User: The target is a TatD family deoxyribonuclease from Betaproteobacteria.
Target sequence: MTASIRLVDSHCHLDYLHDPEASLALALEAGVSTVVVPAVSPENFDRVQTLAERHEAVFYLLGLHPCYVDRLKDDSLAILKARALAARDDPKFLGIGEIGLDHFVPDLNRDRMHSFFHAQLQLARDLDKPVVLHVRAAQDQVAAGLRRYGIRRGIAHAFNGSDVQAGRFIDLGLRLGFGGAATFARATRLQRLFRELPLEALVLETDSPDIAPAWLPKDQQNEPHQLRRIAQTLADQRGLSFMALAQATSQNAINALGLPHHPHQPQ
Starting nanobody, the first parent sequence: EVQLVESGGGQVETGGSLRLSCQASGSTYFISRMAWFRQRPGKEREFVATINIFFDITTYGSSVKGRFTISRDNAKSTVYLQMNSLKPEDTAVYYCYARQMGQSSWGQGTQVTVSS

The predicted pose of the binder on its target:
Amino acid sequence: MTASIRLVDSHCHLDYLHDPEASLALALEAGVSTVVVPAVSPENFDRVQTLAERHEAVFYLLGLHPCYVDRLKDDSLAILKARALAARDDPKFLGIGEIGLDHFVPDLNRDRMHSFFHAQLQLARDLDKPVVLHVRAAQDQVAAGLRRYGIRRGIAHAFNGSDVQAGRFIDLGLRLGFGGAATFARATRLQRLFRELPLEALVLETDSPDIAPAWLPKDQQNEPHQLRRIAQTLADQRGLSFMALAQATSQNAINALGLPHHPHQPQ
Amino acid sequence: EVQLVESGGGQVETGGSLRLSCQASGSTYFISRMAWFRQRPGKEREFVATINIFFDITTYGSSVKGRFTISRDNAKSTVYLQMNSLKPEDTAVYYCYARQMGQSSWGQGTQVTVSS
């Protein structure tokens, strides 16, 4: 039964881990059979694509992260568009991400951030591809953008909004990402959201190397293999068996991102 | 690429208070967690307090819970440690720590001395 467990880490910066190959091997041993890796800038497009080419379990997205807005060159959107078009028939290329808005980090160029966000939503629409979203202190603005461009597939990773905001993303067809932050006893609002939101709206993630779960030493990076214990913890919080949560959240990630149904493996 | 500078250390009597500051500079985007650690004389470095920047979740070591408070000023990229009801056992070098996309950065440390 353990060998048949299939968890999807729906948001992992695998290329930023100390040893991505070793981390992936540990993830596979823990039952994390799929690891989704969004890019953040043109600087790492080749790294995420190469990891996906080398490893059956790895899938990737291309995008310009909103926190990078002040570092991005003026031709970054043109580079993204060219690379996404070139990759559009690659079964490892899932869509456009990590994109979105961050109104929490101070002193970022908000006009440029919004301009880049809207251009990337247009690209996702033109390619008919899902999105992976970074949203911080801008949930309403992101939801308005999704509606404007008709984007109905994707994930709002590391969701930290209100019940009403969650409902808006869910109504648009998005899934909401939950991970290690909900394992902290003081994270009562995240825990309540995870308990009460519709099961079909939930996906699991680690956001490795960041957002470490409560049990990790505070100077240690998060790893995708941690998703197994995160899933057990969150299943307990919601009153589900581990297998019920793992199956539901994996199917939700497949539906949101267009991942292959059941990698062709004998039963 | 992130530099961390602590300040606010010094000497204080038992029962007193101090506030430590840690200012982050350089490429501070993607800092996900900031923390305080300390190294008491003859002991290994130990965890004191942490704050997760994205979710604003705080955690404390058992020996300081209820007496120390970690907080932040996001606009100044600064994290604080308010230390109240200080004891001689709190005498240590206090280190600021930051985690940024798979990379760890440490400050130089600031001495806190609590006298009887």
Every structure and every binding outcome discussed here comes from a structure prediction model, not from an experiment. Counting residues sequentially along each chain, what does p.Gly102Leu do in CDR3 of the binder?

Model: The substitution is computed to be unfavorable, so the parent sequence stays as it is. Gly102 has no side chain and sits only loosely near the target's Pro209, Asp210 and Gln221. With Leu102 the model no longer settles on a confident placement of the binder. A likely reason is size: leucine brings bulk to a spot where glycine brings none.

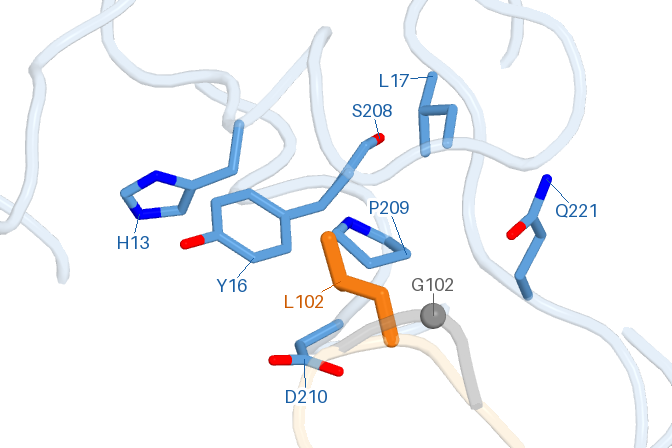
Close-up of p.Gly102Leu laid onto the earlier design's pose, with the old side chain gray, the new one orange and target residues, including Pro209, Asp210 and Gln221, blue. The close-ups each come from a single predicted structure, whose polar contacts are dashed; some don't hold up in repeat predictions, and the text doesn't count them.

User: And p.Phe55Val, in CDR2?

Model: This variant is a poorer predicted binder, and the parent sequence is kept. Phe55 of the binder packs against Ala158, Asn160, Ala181, Leu190 and Ile211 of the target, a largely hydrophobic set. Val55 leaves no confident pose in which to read its contacts. Valine is also hydrophobic, but it is smaller and has no ring, so it probably fills this site less well.

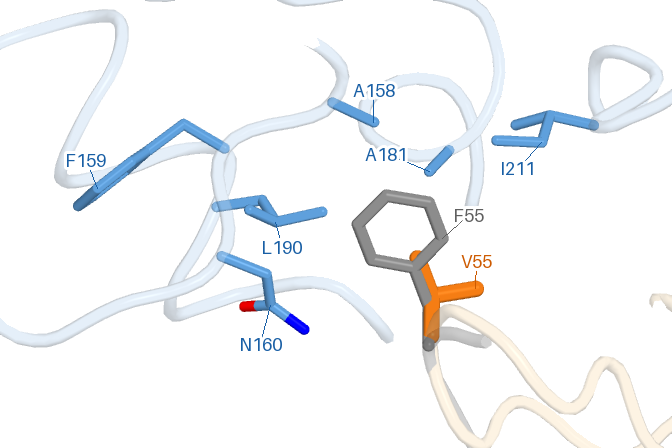
Close-up of p.Phe55Val with target residues Ala158, Asn160, Ala181, Leu190 and Ile211.

User: Back in CDR3, what happens with p.Tyr97Gly?

Model: The predicted effect is neutral, so the substitution is not carried forward. Tyr97 lies against the target's Asp219, and Gly97 has no steady contact with the target at all. Elsewhere, the binder's Thr50 loses its contact with Lys218 and Arg99 its contact with Gln221, while Phe54 gains one with Ile211. It seems that Tyr97's packing on Asp219 adds little in this parent.

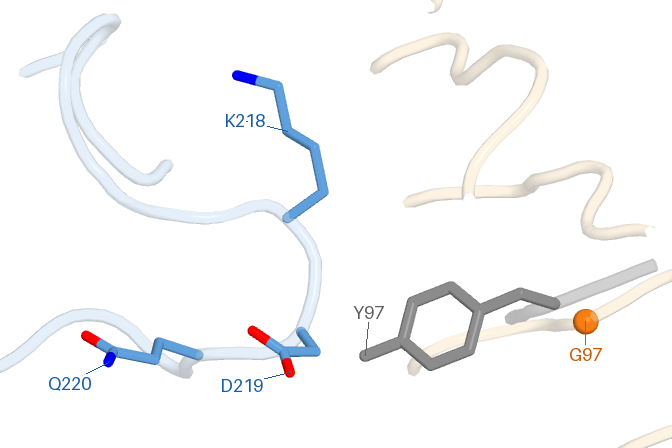
Close-up of p.Tyr97Gly with target residues Lys218, Asp219 and Gln220.

User: What about p.Phe30Leu, in CDR1?

Model: This one is superior by the score, and Leu30 joins the parent sequence. Phe30 packs on the target's His65, Cys67 and Tyr68; Leu30 keeps only Tyr68. The contact list shrinks, so it doesn't explain the gain. What can be said is that a smaller, non-aromatic but still hydrophobic side chain suits this position in the model.

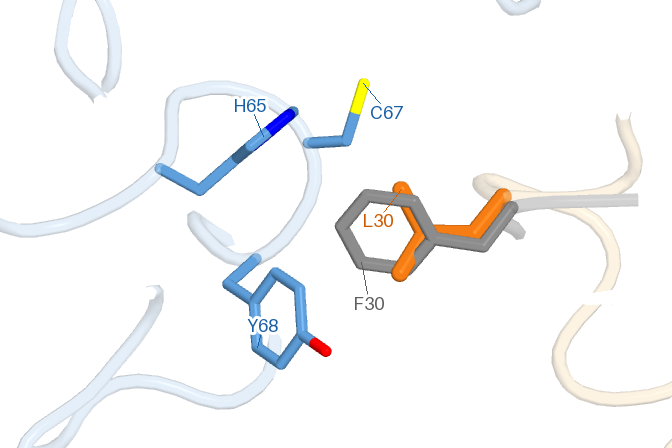
Close-up of p.Phe30Leu with target residues His65, Cys67 and Tyr68.

User: With Leu30 in place, how does p.Phe55Val fare?

Model: It is predicted to weaken binding by a wide margin, and the parent sequence keeps Phe55. The phenylalanine has the same five target neighbors as before: Ala158, Asn160, Ala181, Leu190 and Ile211. Once more, Val55 gives no pose the model is sure of. The same inference holds: valine is probably too small to replace the aromatic ring here.

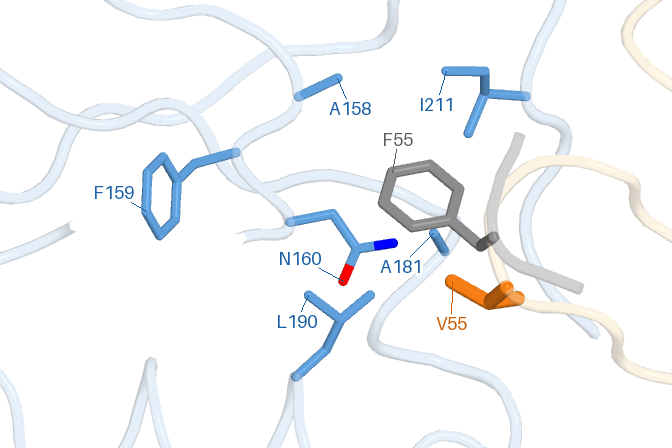
Close-up of p.Phe55Val in the Leu30 parent, with target residues Ala158, Asn160, Ala181, Leu190 and Ile211.

User: Position 97 has been tried as glycine. What does p.Tyr97Trp do?

Model: The predicted effect is strongly negative, and Tyr97 stays. In the parent sequence it packs on the target's Asp219; with Trp97, the modelled complex loses its confident placement. Since removing the side chain was tolerated earlier, the trouble is probably the extra size of tryptophan rather than the loss of tyrosine.

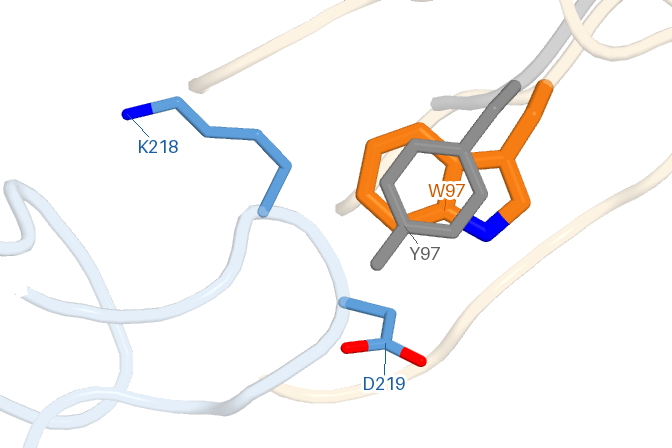
Close-up of p.Tyr97Trp with target residues Lys218 and Asp219.

User: Does an aromatic residue work at position 102, as p.Gly102Tyr?

Model: It is inferior by the score, so Gly102 remains. The glycine sits near Tyr16, Pro209, Asp210 and Gln221 of the target without packing firmly on any of them. Tyr102 yields no reliable pose. Like leucine, tyrosine adds a large side chain, and the site appears to have little room for one.

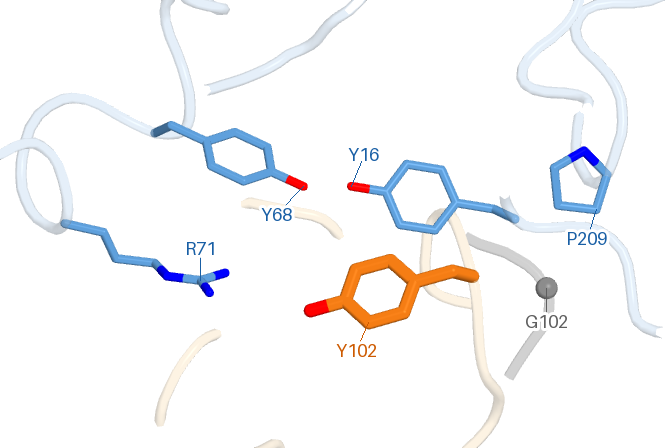
Close-up of p.Gly102Tyr with target residues Tyr16, Tyr68, Arg71 and Pro209.

User: Next to it, what does p.Met101Phe change?

Model: The variant is a poorer predicted binder, and the parent sequence is unchanged. Met101 packs on His13 and Tyr16 of the target, and its backbone hydrogen-bonds to Asp210. Phe101 keeps both packing partners and adds Val40, but the hydrogen bond to Asp210 is gone. That loss may outweigh the extra hydrophobic contact.

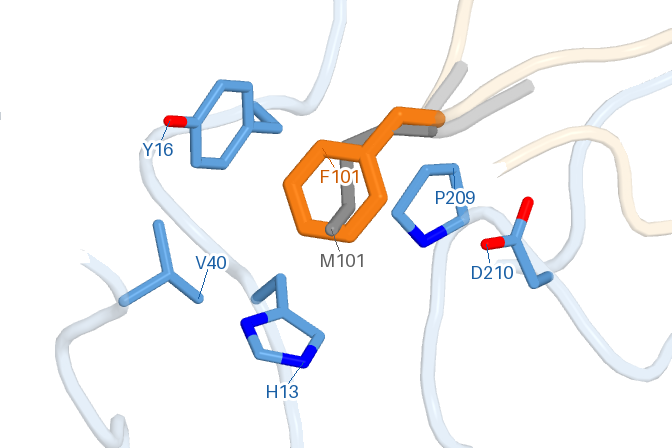
Close-up of p.Met101Phe with target residues His13, Tyr16, Val40, Pro209 and Asp210.

User: Consider p.Arg99Gln, which swaps a charged CDR3 side chain for a neutral one.

Model: It is computed to be highly favorable, and Gln99 enters the parent sequence. Arg99's side chain hydrogen-bonds to the backbone of the target's Asp219 and packs on Gln221. Gln99 makes only loose contact with Pro209, Asp210, Gln220 and Gln221. The gains are elsewhere in the binder: Phe37 now packs on Asp219, and Tyr97's side chain hydrogen-bonds to that residue's backbone. Perhaps the shorter, uncharged glutamine lets these neighbors take over at Asp219.

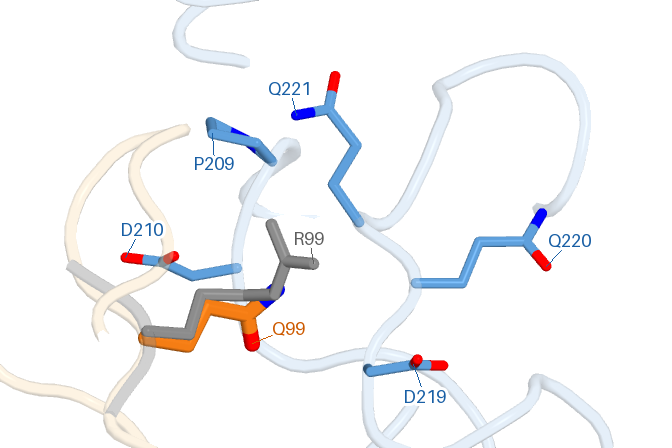
Close-up of p.Arg99Gln with target residues Pro209, Asp210, Asp219, Gln220 and Gln221.

User: In this new parent, what does p.Met101His do?

Model: The score barely moves, so Met101 is retained. It packs on the target's His13 and Tyr16, and His101 does the same while adding a hydrogen bond to Asp210. Histidine's polarity allows that bond, but any benefit is probably offset by the loss of methionine's more hydrophobic side chain.

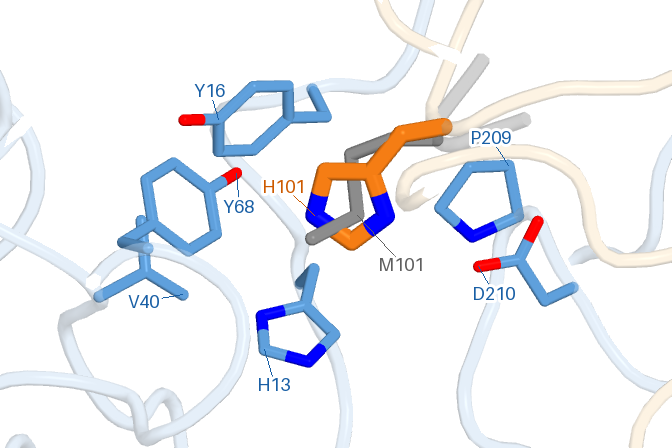
Close-up of p.Met101His with target residues His13, Tyr16, Val40, Tyr68, Pro209 and Asp210.

User: In CDR2, p.Ile57Val removes a single carbon. Does that matter?

Model: Yes; this substitution is predicted to weaken binding greatly, and Ile57 is kept. Ile57 packs on Ala181, Phe184 and Ala187 of the target, whereas Val57 comes with no confident pose. The smaller valine may fill this hydrophobic site less completely, although so large a drop is more than the contacts alone explain.

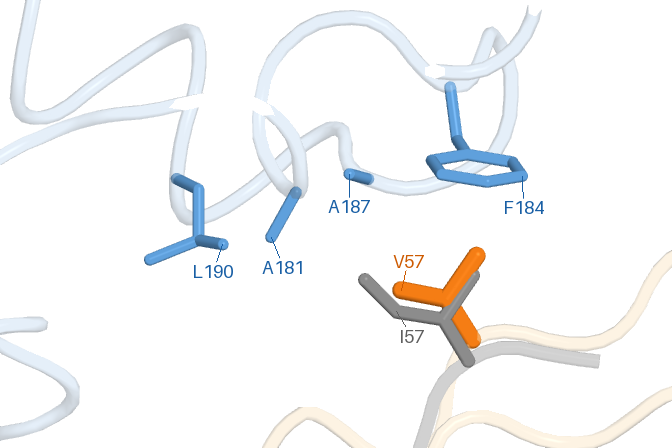
Close-up of p.Ile57Val with target residues Ala181, Phe184, Ala187 and Leu190.

User: And p.Ile53Gln, also in CDR2?

Model: The variant is on a par with the parent sequence, which therefore stands. Ile53 packs on the target's Phe104. Gln53 only grazes Phe104 and Arg136, while the binder's Trp106 gains packing on Asp219. Position 53 seems to accept either a hydrophobic or a polar side chain.

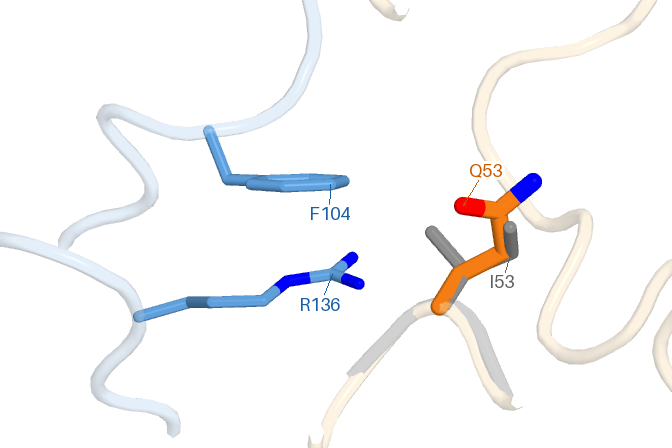
Close-up of p.Ile53Gln with target residues Phe104 and Arg136.

User: What does p.Tyr29Phe do in CDR1, where only a hydroxyl is lost?

Model: The predicted effect is close to nil, and Tyr29 stays. Tyr29 packs on the target's Cys67, Tyr68 and Arg71 and hydrogen-bonds to Arg71. Phe29 keeps all three packing contacts and loses the bond. The aromatic ring probably does most of the work here.

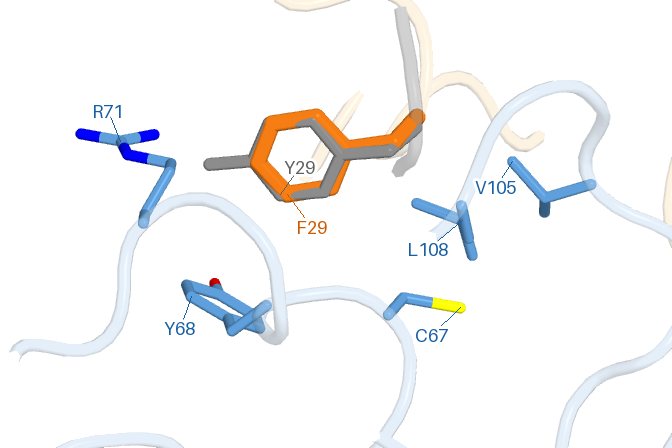
Close-up of p.Tyr29Phe with target residues Cys67, Tyr68, Arg71, Val105 and Leu108.

User: Does p.Gly102Tyr behave differently now that Gln99 is present?

Model: It is again computed to be unfavorable, this time by a large margin, and Gly102 is kept. The glycine lies loosely near Tyr16, His18, Pro209 and Gln221 of the target, and Tyr102 once more leaves the model without a confident pose. Bulk remains the simplest explanation.

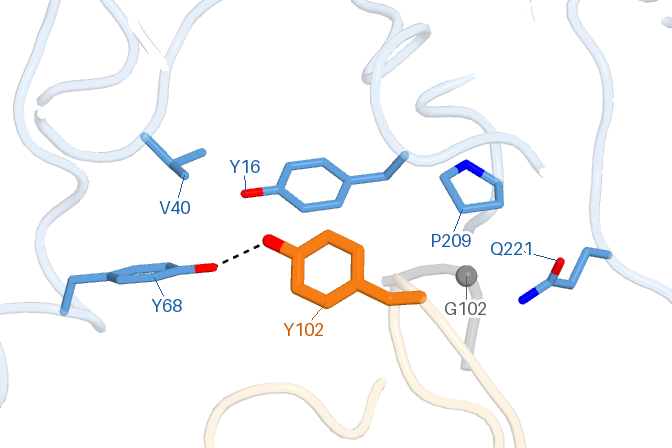
Close-up of p.Gly102Tyr in the Gln99 parent, with target residues Tyr16, Val40, Tyr68, Pro209 and Gln221.

User: What about p.Thr59Lys, at the end of CDR2?

Model: This variant is far inferior by the score, so the parent sequence keeps Thr59. Threonine packs on the target's Lys218; Lys59 gives no dependable pose. A second positive charge beside Lys218 would be expected to repel it.

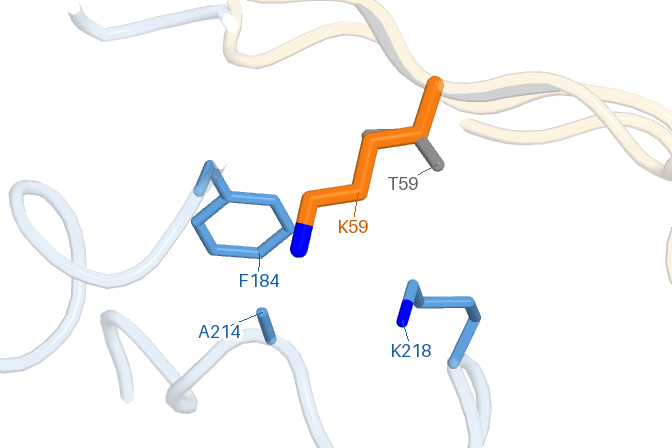
Close-up of p.Thr59Lys laid onto the earlier design's pose, with target residues Phe184, Ala214 and Lys218.

User: And p.Phe54Gln, beside Phe55?

Model: It is a better predicted binder, and Gln54 is carried forward. Phe54 packs on His134, Arg136 and Ile211 of the target, and its backbone hydrogen-bonds to Asn160. Gln54 touches Arg136, Ala158, Asn160 and Ile211 only lightly, while the binder's Met101 gains packing on Pro209. The contacts don't clearly account for the improvement, though a polar side chain may be more at ease near Arg136.

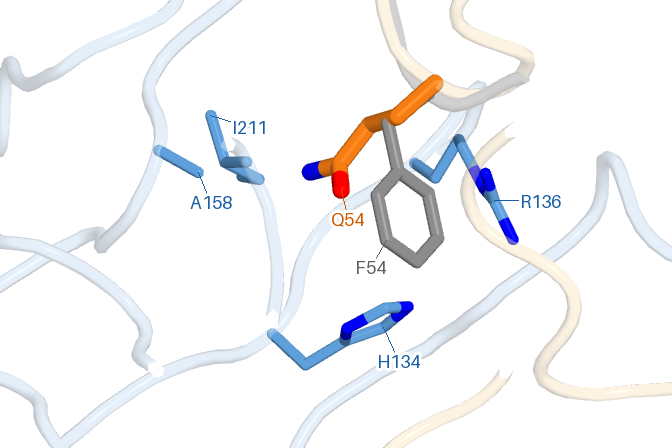
Close-up of p.Phe54Gln with target residues His134, Arg136, Ala158 and Ile211.

User: Which sequence is best overall?

Model: The last parent sequence, carrying p.Phe30Leu, p.Arg99Gln and p.Phe54Gln, is predicted to be far superior to the starting nanobody, and its modelled interface is confident.
Best design: EVQLVESGGGQVETGGSLRLSCQASGSTYLISRMAWFRQRPGKEREFVATINIQFDITTYGSSVKGRFTISRDNAKSTVYLQMNSLKPEDTAVYYCYAQQMGQSSWGQGTQVTVSS

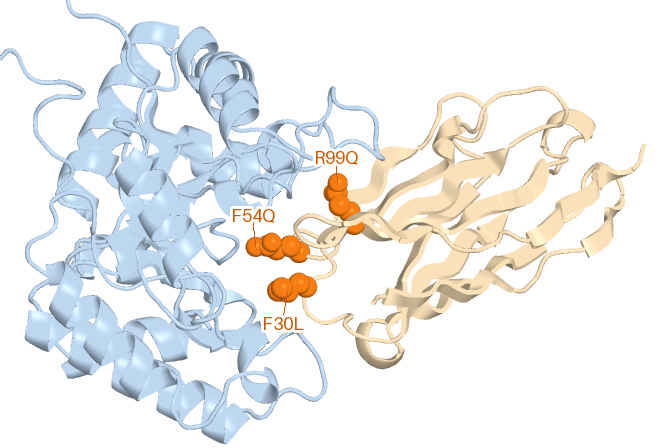
The whole final complex, with the target pale blue, the binder pale orange and the side chains at positions 30, 54 and 99 as orange spheres.

User: What, then, does this target want from a binder?

Model: The predictions favor a hydrophobic core from CDR2: Phe55 against Ala158, Ala181, Leu190 and Ile211, and Ile57 against Ala181, Phe184 and Ala187. Valine is too little at either position. They also favor no side chain at 102, where leucine and tyrosine both fail, and a small, uncharged residue such as threonine at 59, away from lysine's charge next to Lys218.

Around that core, position 29 needs an aromatic ring, with or without the hydroxyl. Position 101 takes methionine or histidine over phenylalanine, and 53 takes isoleucine or glutamine. Leucine is preferred to phenylalanine at 30, and glutamine to arginine at 99 and to phenylalanine at 54, though the reasons are less certain than the outcomes. At 97, tryptophan is best avoided; glycine matches tyrosine in the starting design, but it is untested since Tyr97 gained its hydrogen bond to Asp219.

Some modelled contacts are never tested by substitution, and keeping them is the cautious choice: Ser32 with Asp210, and the side chains of Arg33 and Asn74 with the backbones of Lys218 and Phe104.